Side-chain replacements in a nanobody against a Knr4/Smi1-like protein

The target is a Knr4/Smi1-like domain-containing protein from Sorangium cellulosum, possibly a single domain of it.

Target sequence: MERAEQALKCKLHPLHRRLLQEVGNGGFGPANGLIGLPGGKVDDDGRSVVELREQLFADPTGAGVPAQVVPLCDWGSGTWSCVDEDTGHVLMLDETGLTDTQISLHDWMADWVNGVLLAERLFTFEERSGINPFTKTPMIARLRSRPIGVPYRGRTS

Starting nanobody (VHH): QVQLQESGGGLVQAGGSLRLSCTASGRGYSINIMGWFRQAPGKEREFVATVFWKSGSTDYADSVKGRFTISRDNAKNTVYLQMNSLKPEDTAVYYCAAEATDIFDRRGIGIYWGQGTQVTVSS

Predicted starting complex, target first:
């Protein structure tokens, strides 16, 4: 644990630390499961949260992103759940930046444990009627759109 | 979202061959079908070939049967169109298309299109 926090240059939120130590070093939770610290569950590209954060926030577009933000899980399509390790708020990262869901890590995990369909709480969806060009039959396309929440501004008080 | 990137278009003499490629990118989806459509100037977009991703089953427009072959590489999320014995009538913009389902929203089915690649067959 201490080596991972040293590499991240932040302390994990108490609940995040307990999840990784007491339940498992990733591999459980929403989406395809939490990404672990080194030695635990990796993402599809073989990255722990240490490598993943470096890559997600190393780009010039990530300038000013607070060091306390650590990835939680991969929703695909360029979207991740993250946590503000100081506040315990769940954030969503996509191409437009960070969105504060205003959902605590506790409630985010509780929703998952209770079988809530978290994607429907985390994203808006757009539906469009049309003709499937492969089958020539009517269909309703349903696509994930934007994360639900407010722009993340980092720590305020 | 699924993004599709075509390549391999160009200018070729009648009787020649071209190979088109289309790579699907973006995690969080499961591809159901990929295929190719084409649109000649002043005409409607028409079906060319399709492959069902899981089974590998293929289908072709009558106008290209025996000349075109669709294939896939599941590991690379890539579909190919081998176009042989090309005719001037094959001149069109070729579009890659995919039907995919969001793996975190089972109702999340969508149709995705590439930007198109020009194929010109000179006589």
């Amino acid at each position: 644990m201490e080596r991972a926090e040293q590499a991240l240059k932040c302390k994990l939120h108490p609940l995040h630390r307990r999840l990784l130590q007491e339940v498992g070093n990733g591999g459980f939770g929403p989406a395809n499961g939490l990404i672990g610290l080194p030695g635990g569950k990796v993402d599809d590209d073989g990255r722990s949260v240490v490598e993943l954060r470096e890559q997600l926030f190393a780009d010039p577009t990530g300038a000013g992103v607070p060091a306390q933000v650590v990835p939680l899980c991969d929703w695909g399509s360029g979207t991740w759940s993250c946590v503000d390790e100081d506040t315990g708020h769940v954030l969503m990262l996509d191409e437009t930046g960070l969105t504060d869901t205003q959902i605590s890590l506790h409630d985010w995990m509780a929703d998952w444990v209770n079988g809530v369909l978290l994607a429907e709480r985390l994203f808006t969806f757009e539906e469009r009627s049309g003709i499937n060009p492969f089958t020539k039959t009517p269909m309703i396309a349903r696509l994930r759109s934007r994360p639900i929440g407010v722009p993340y501004r980092g720590r305020t008080s | 979202q699924v993004q599709l990137q075509e390549s391999g278009g160009g200018l070729v003499q009648a009787g020649g061959s071209l190979r088109l490629s289309c790579t699907a990118s973006g995690r969080g989806y499961s591809i159901n079908i990929m295929g190719w459509f084409r649109q000649a100037p002043g005409k409607e977009r028409e079906f060319v070939a399709t492959v069902f991703w899981k089974s590998g089953s293929t289908d072709y427009a009558d106008s290209v049967k025996g000349r075109f072959t669709i294939s896939r590489d599941n590991a690379k999320n890539t579909v190919y169109l081998q176009m042989n014995s090309l005719k001037p009538e094959d001149t069109a913009v070729y579009y890659c298309a995919a039907e995919a389902t969001d793996i975190f929203d089972r109702r999340g089915i969508g149709i995705y299109w590439g930007q198109g690649t020009q194929v010109t067959v000179s006589s």

The site includes the target's acidic D44, D45 and D74, the neighbouring W75, a loop carrying P133 and F134, and a strand from M139 to R144. Both chains are numbered sequentially, without an antibody numbering scheme. Every structure and binding outcome here comes from computation rather than experiment. Each variant makes replacements in the binder and is compared with the template, the best design so far.

Variant 1. G28->K/F52->Y changes a CDR1 glycine that grazes target W75, G76 and R144, and a CDR2 residue with no steady contact. Under this variant, interaction with the target is predicted to be favoured, and it becomes the template. K28 forms a salt bridge with target D44, hydrogen-bonds to N32 and lies against D74, W75 and G76, while Y52 only brushes T135. Binder R27 loses its bonds to D74 and S77. Lysine plausibly suits this acidic patch, though the pair leaves credit unassigned.

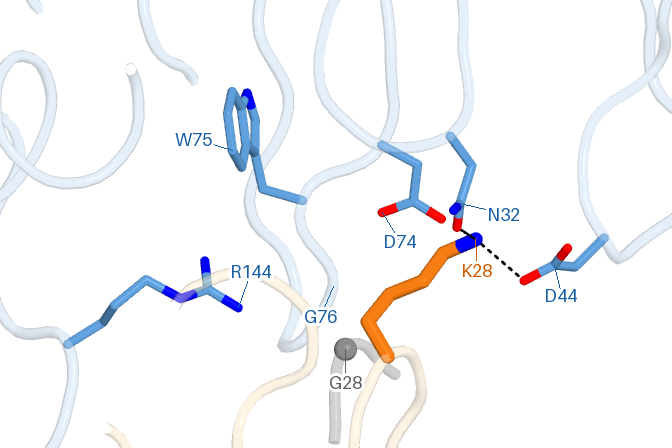
G28->K beside target N32, D44, D74 and W75, with the old side chain gray, the new one orange and target residues blue. The close-ups each come from a single predicted structure, whose polar contacts are dashed; only those that persist from model to model count as bonds in the text.

Variant 2. I33->P replaces a CDR1 residue resting on target F134. For this binder, the replacement is predicted to hinder binding. P33 still meets F134, as binder T50 now does, but CDR3 loses packing against target R142, L143 and R144. Proline's constrained backbone may shift how the loops sit.

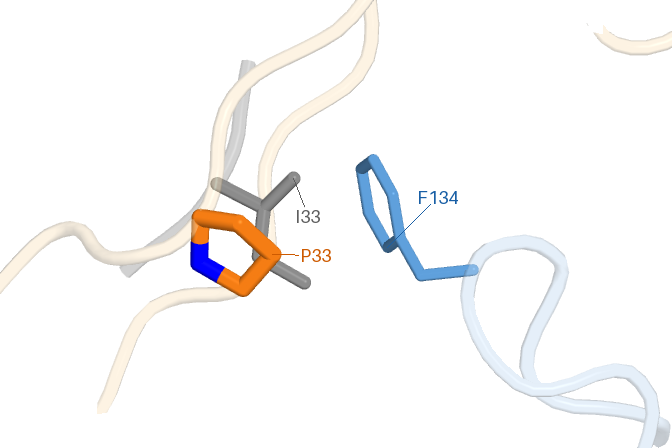
I33->P beside target F134.

Variant 3. R106->P replaces a CDR3 arginine with no steady target contact. The binder ends up with better predicted binding, and this becomes the template. P106 lies against target L117, so the gain may come from a new nonpolar contact, a stiffer loop, or both.

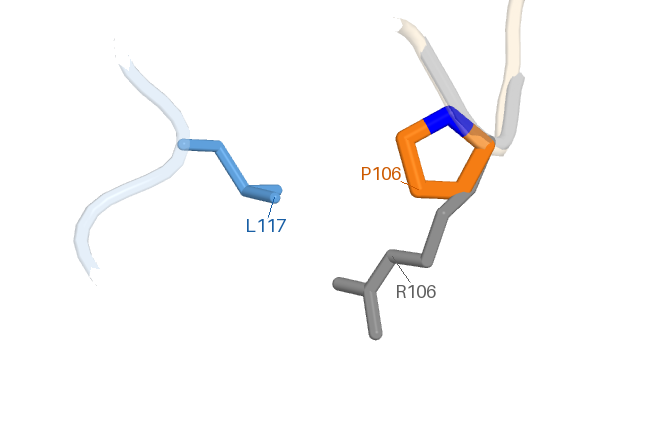
R106->P beside target L117.

Variant 4. K28->R/F104->L alters the lysine bridging to target D44 and a CDR3 ring that sits on A31, N32 and W75. Under this variant, the modelled interaction is strongly disfavoured and the template stays. R28 bridges to both D44 and D74 but lacks the N32 hydrogen bond. L104 loses N32, and binder P106 leaves L117. Extra salt bridges apparently cannot make up for a poorer fit, and either replacement could be responsible.

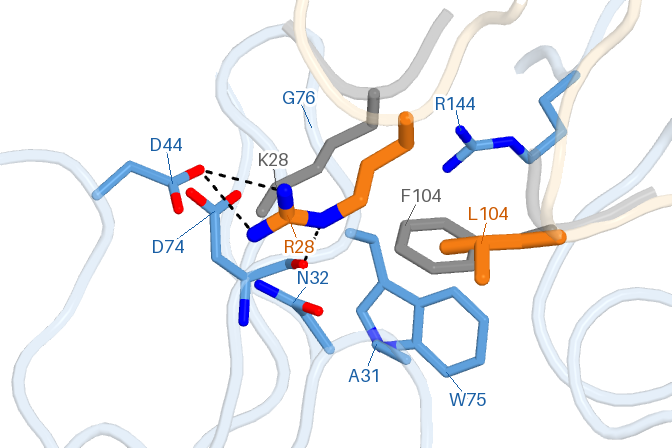
K28->R/F104->L with target A31, N32, D44, D74 and W75.

Variant 5. G35->P replaces a CDR1 glycine at the edge of target F134. For this binder, it is expected to hinder binding severely. P35 and binder W113 both gain packing on F134, while binder F37 loses P133. Proline lacks a backbone NH and may distort the strand that supports this face of the nanobody.

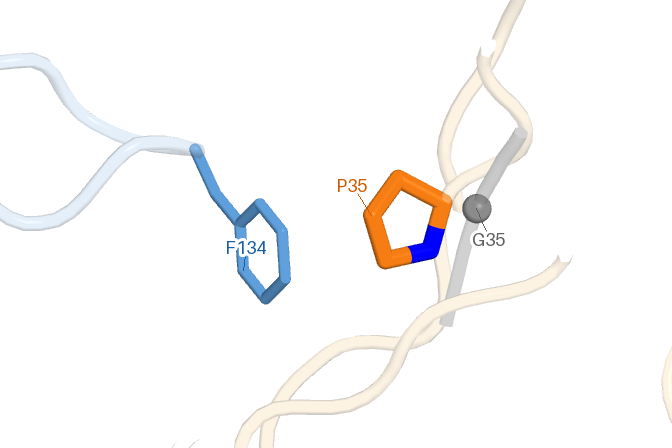
G35->P beside target F134.

Variant 6. K28->Y/T50->F changes the lysine at target D44 and a CDR2 threonine that skims F134. The binder ends up binding about as well as before in the model, so the template stays. Y28 covers the same residues and hydrogen-bonds to D44, while binder R27 gains salt bridges to D44 and D74. F50 reaches F134, but binder I109 loses M139. Gains and losses may cancel, with R27 covering for the missing charge.

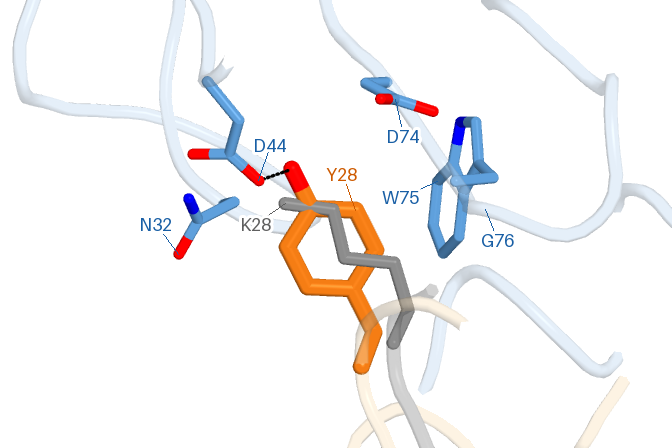
K28->Y with target N32, D44, D74, W75 and G76.

Variant 7. F104->H/I109->L changes the ring on target A31, N32 and W75, and a CDR3 residue that touches M139 and pairs backbones with R142. Under this variant, interaction is predicted to be strongly disfavoured. Both new residues keep those contacts, and H104 adds a hydrogen bond to the D74 backbone. However, binder K28 loses its N32 bond and P106 leaves L117. The more polar ring may suit this pocket less well, though L109 could also contribute.

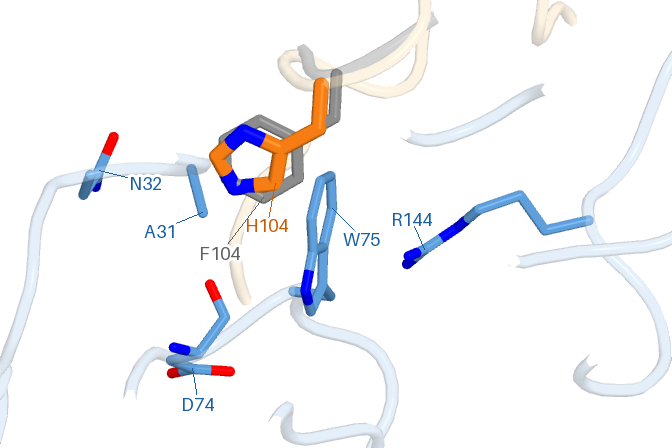
F104->H with target A31, N32, D74 and W75.

Variant 8. I33->M replaces the isoleucine on target F134. For this binder, it is computed to be binding-neutral and is not carried forward. M33 keeps the F134 contact, although binder P106 loses L117. A flexible hydrophobic side chain seems able to do the same job here.

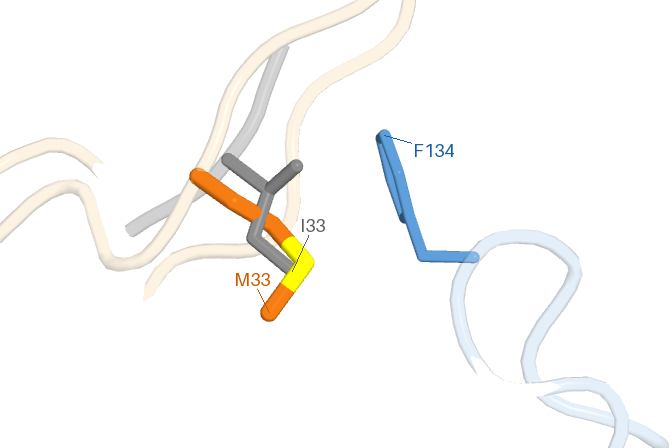
I33->M beside target F134.

Variant 9. G108->T/G110->A changes two CDR3 glycines, the first grazing target R142 and the second A141 and L143. The binder ends up with better modelled binding, and this becomes the template. T108 hydrogen-bonds to R142, and both new side chains rest on L143. Binder D105 trades F125 for A119, and D102 loses some packing on R144. Small side chains probably fill space along the target strand and steady the loop, though their separate shares are unknown.

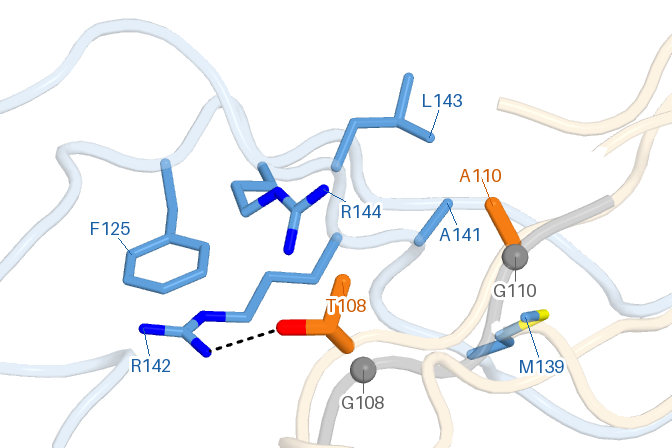
G108->T/G110->A with target A141, R142 and L143.

Variant 10. D105->I replaces a CDR3 aspartate that bridges to target R142 and lies against A119 and the like-charged E120. Under this variant, the predicted interaction is heavily disfavoured. I105 touches A119, F123, F125 and R144, but the salt bridge is gone, along with the R142 contacts of binder R107 and T108. The aspartate likely organizes a polar network that hydrophobic packing cannot replace.

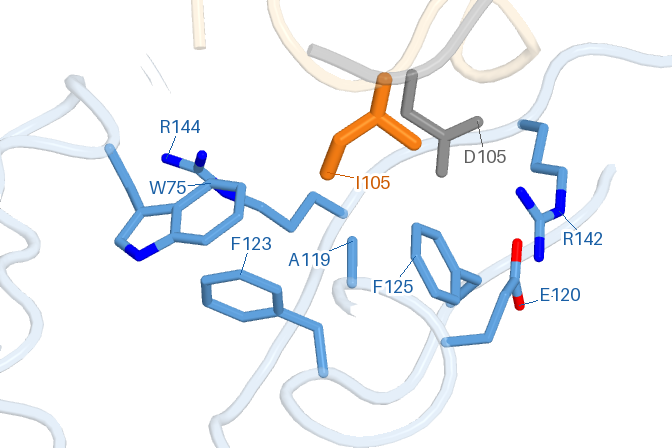
D105->I with target A119, E120, F123, F125, R142 and R144.

Variant 11. D102->N/Y112->D changes CDR3's salt bridge to target R144 and a tyrosine resting on L143. For this binder, the pair is predicted to hinder binding greatly. N102 only brushes W75 and R144, and D112 has no steady contact. Binder Q1 and K28 also lose hydrogen bonds. Removing the charge pair or the aromatic cover could explain the drop, as could both.

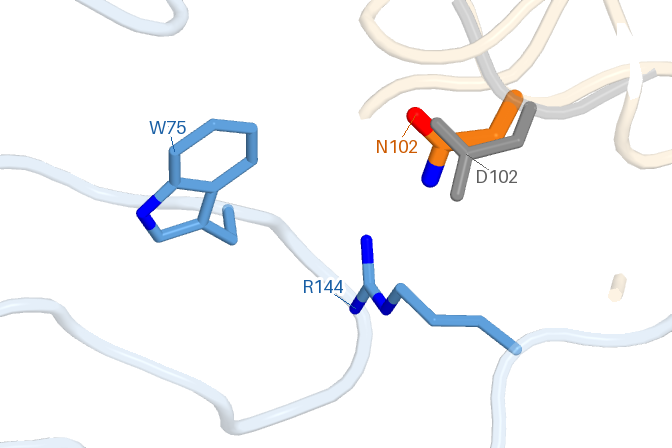
D102->N with target W75 and R144.

Variant 12. E99->D/A110->K changes a CDR3 glutamate that hydrogen-bonds to target N132 and touches F134, and the alanine on L143. The binder ends up with far worse predicted binding. The complex cannot be placed with confidence, so the new contacts are unknown. Aspartate might fall short of N132, or lysine might crowd the strand near the positive R142.

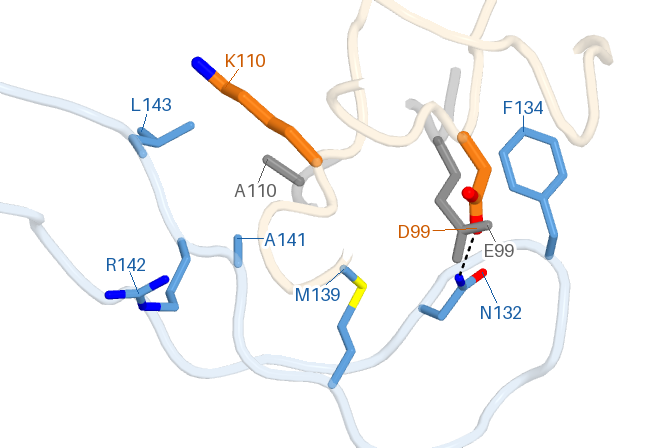
E99->D/A110->K with target N132, F134, R142 and L143.

Variant 13. F104->Y/I109->A changes the ring on target A31, N32 and W75, and the isoleucine on M139. Under this variant, the computed interaction is strongly disfavoured. Y104 keeps its packing and bonds to the N32 backbone, while binder K28 loses its own N32 bond. A109 retains backbone pairing with R142 but no longer reaches M139. The added hydroxyl may disturb the arrangement around N32, or alanine may leave a gap.

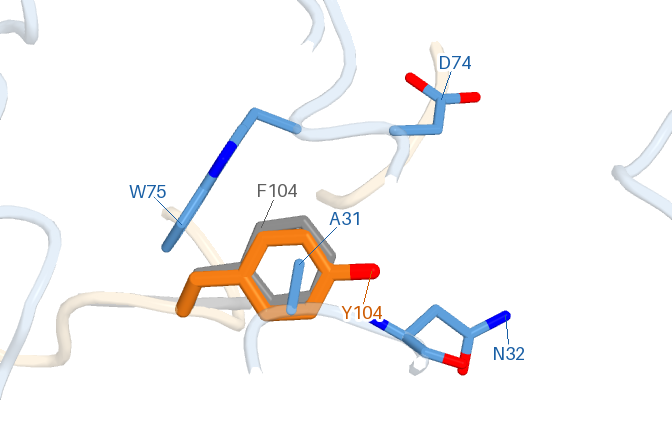
F104->Y with target A31, N32, D74 and W75.

Variant 14. A110->L replaces the alanine on target L143. For this binder, it is expected to hinder binding markedly. L110 still touches L143, but binder T108 loses both R142 and L143, and K28 loses its N32 bond. The larger side chain probably displaces its neighbours, which would also fit the lysine result in variant 12.

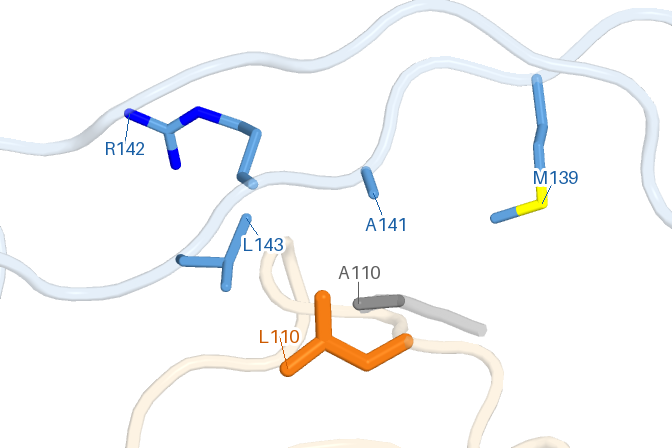
A110->L with target M139, A141, R142 and L143.

Variant 15. K28->G restores the starting glycine in place of the lysine that engages target N32, D44 and D74 to G76. The binder ends up binding worse in the model. G28 makes no steady contact, and a regained salt bridge from binder R27 to D74 does not compensate. This isolates K28 as a contributor, likely through both packing and polar bonds.

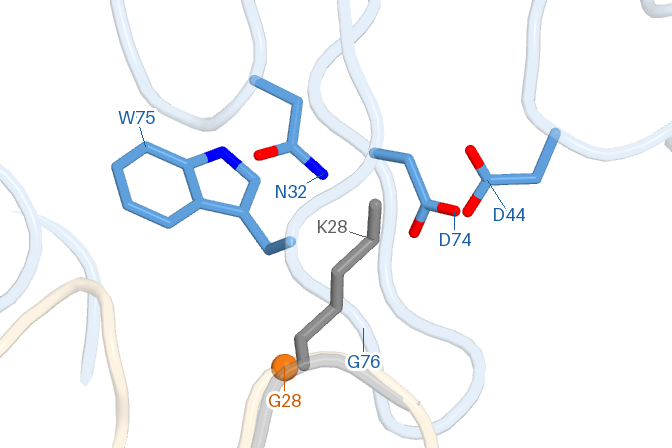
K28->G with target N32, D44, D74, W75 and G76.

Variant 16. T50->L/A98->M changes CDR2 and CDR3 residues that each skim target F134. Under this variant, interaction is predicted to be disfavoured. L50 now lies against F134, M98 stays marginal, and binder T108 gains F125. These contacts do not explain the decline.

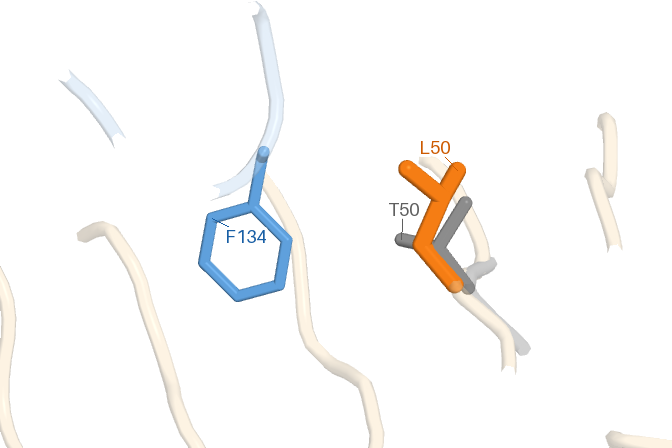
T50->L beside target F134.

Variant 17. R107->K/I109->V changes a CDR3 arginine that bridges to target E120 and lies against R142, and the isoleucine on M139. For this binder, the pair is modelled as binding-neutral, and the template stays. K107 keeps its packing on R142 but loses E120, while V109 preserves the M139 contact and backbone pairing. The E120 bridge seems dispensable here, perhaps because the like-charge approach to R142 disappears with it.

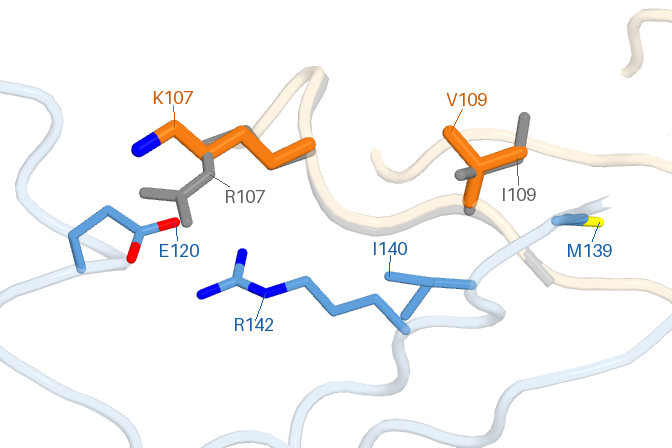
R107->K/I109->V with target E120, M139 and R142.

The best design overall is variant 9, which carries G28->K/F52->Y/R106->P/G108->T/G110->A. It is predicted to bind far better than the start, with a confidently modelled interface.

Final sequence: QVQLQESGGGLVQAGGSLRLSCTASGRKYSINIMGWFRQAPGKEREFVATVYWKSGSTDYADSVKGRFTISRDNAKNTVYLQMNSLKPEDTAVYYCAAEATDIFDPRTIAIYWGQGTQVTVSS

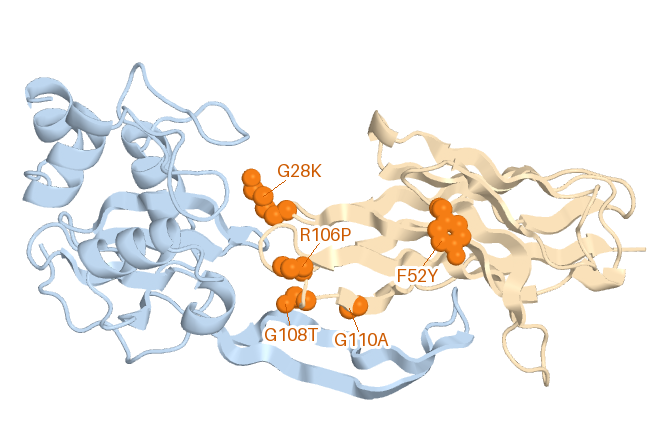
The final complex, with the target pale blue, the binder pale orange and side chains that differ from the start as orange spheres.

The predictions favour a binder whose CDR3 follows the target's M139 to R144 strand closely. That means aspartate at binder position 105 for R142, proline at 106 near L117, small side chains at 108 and 110, and a branched hydrophobic residue at 109 on M139. D102 on target R144 and Y112 on L143 look worth keeping, though they are only tested together.

At the target's acidic patch, the predictions favour a long side chain at binder position 28 that reaches D44 and lies across W75. Lysine does this, and tyrosine is tolerated alongside T50->F. Phenylalanine is the safest choice at 104, although every alternative comes with a second replacement. The target's P133 and F134 sit against a largely hydrophobic face of binder I33, F37, A97, I111 and W113, with E99 bonding to N132.

The predictions argue against proline at 33 or 35, bulk at 110, and trading the charge at 105 for hydrophobic contact. Extra packing on target F134 brings no predicted gain in any variant that adds it.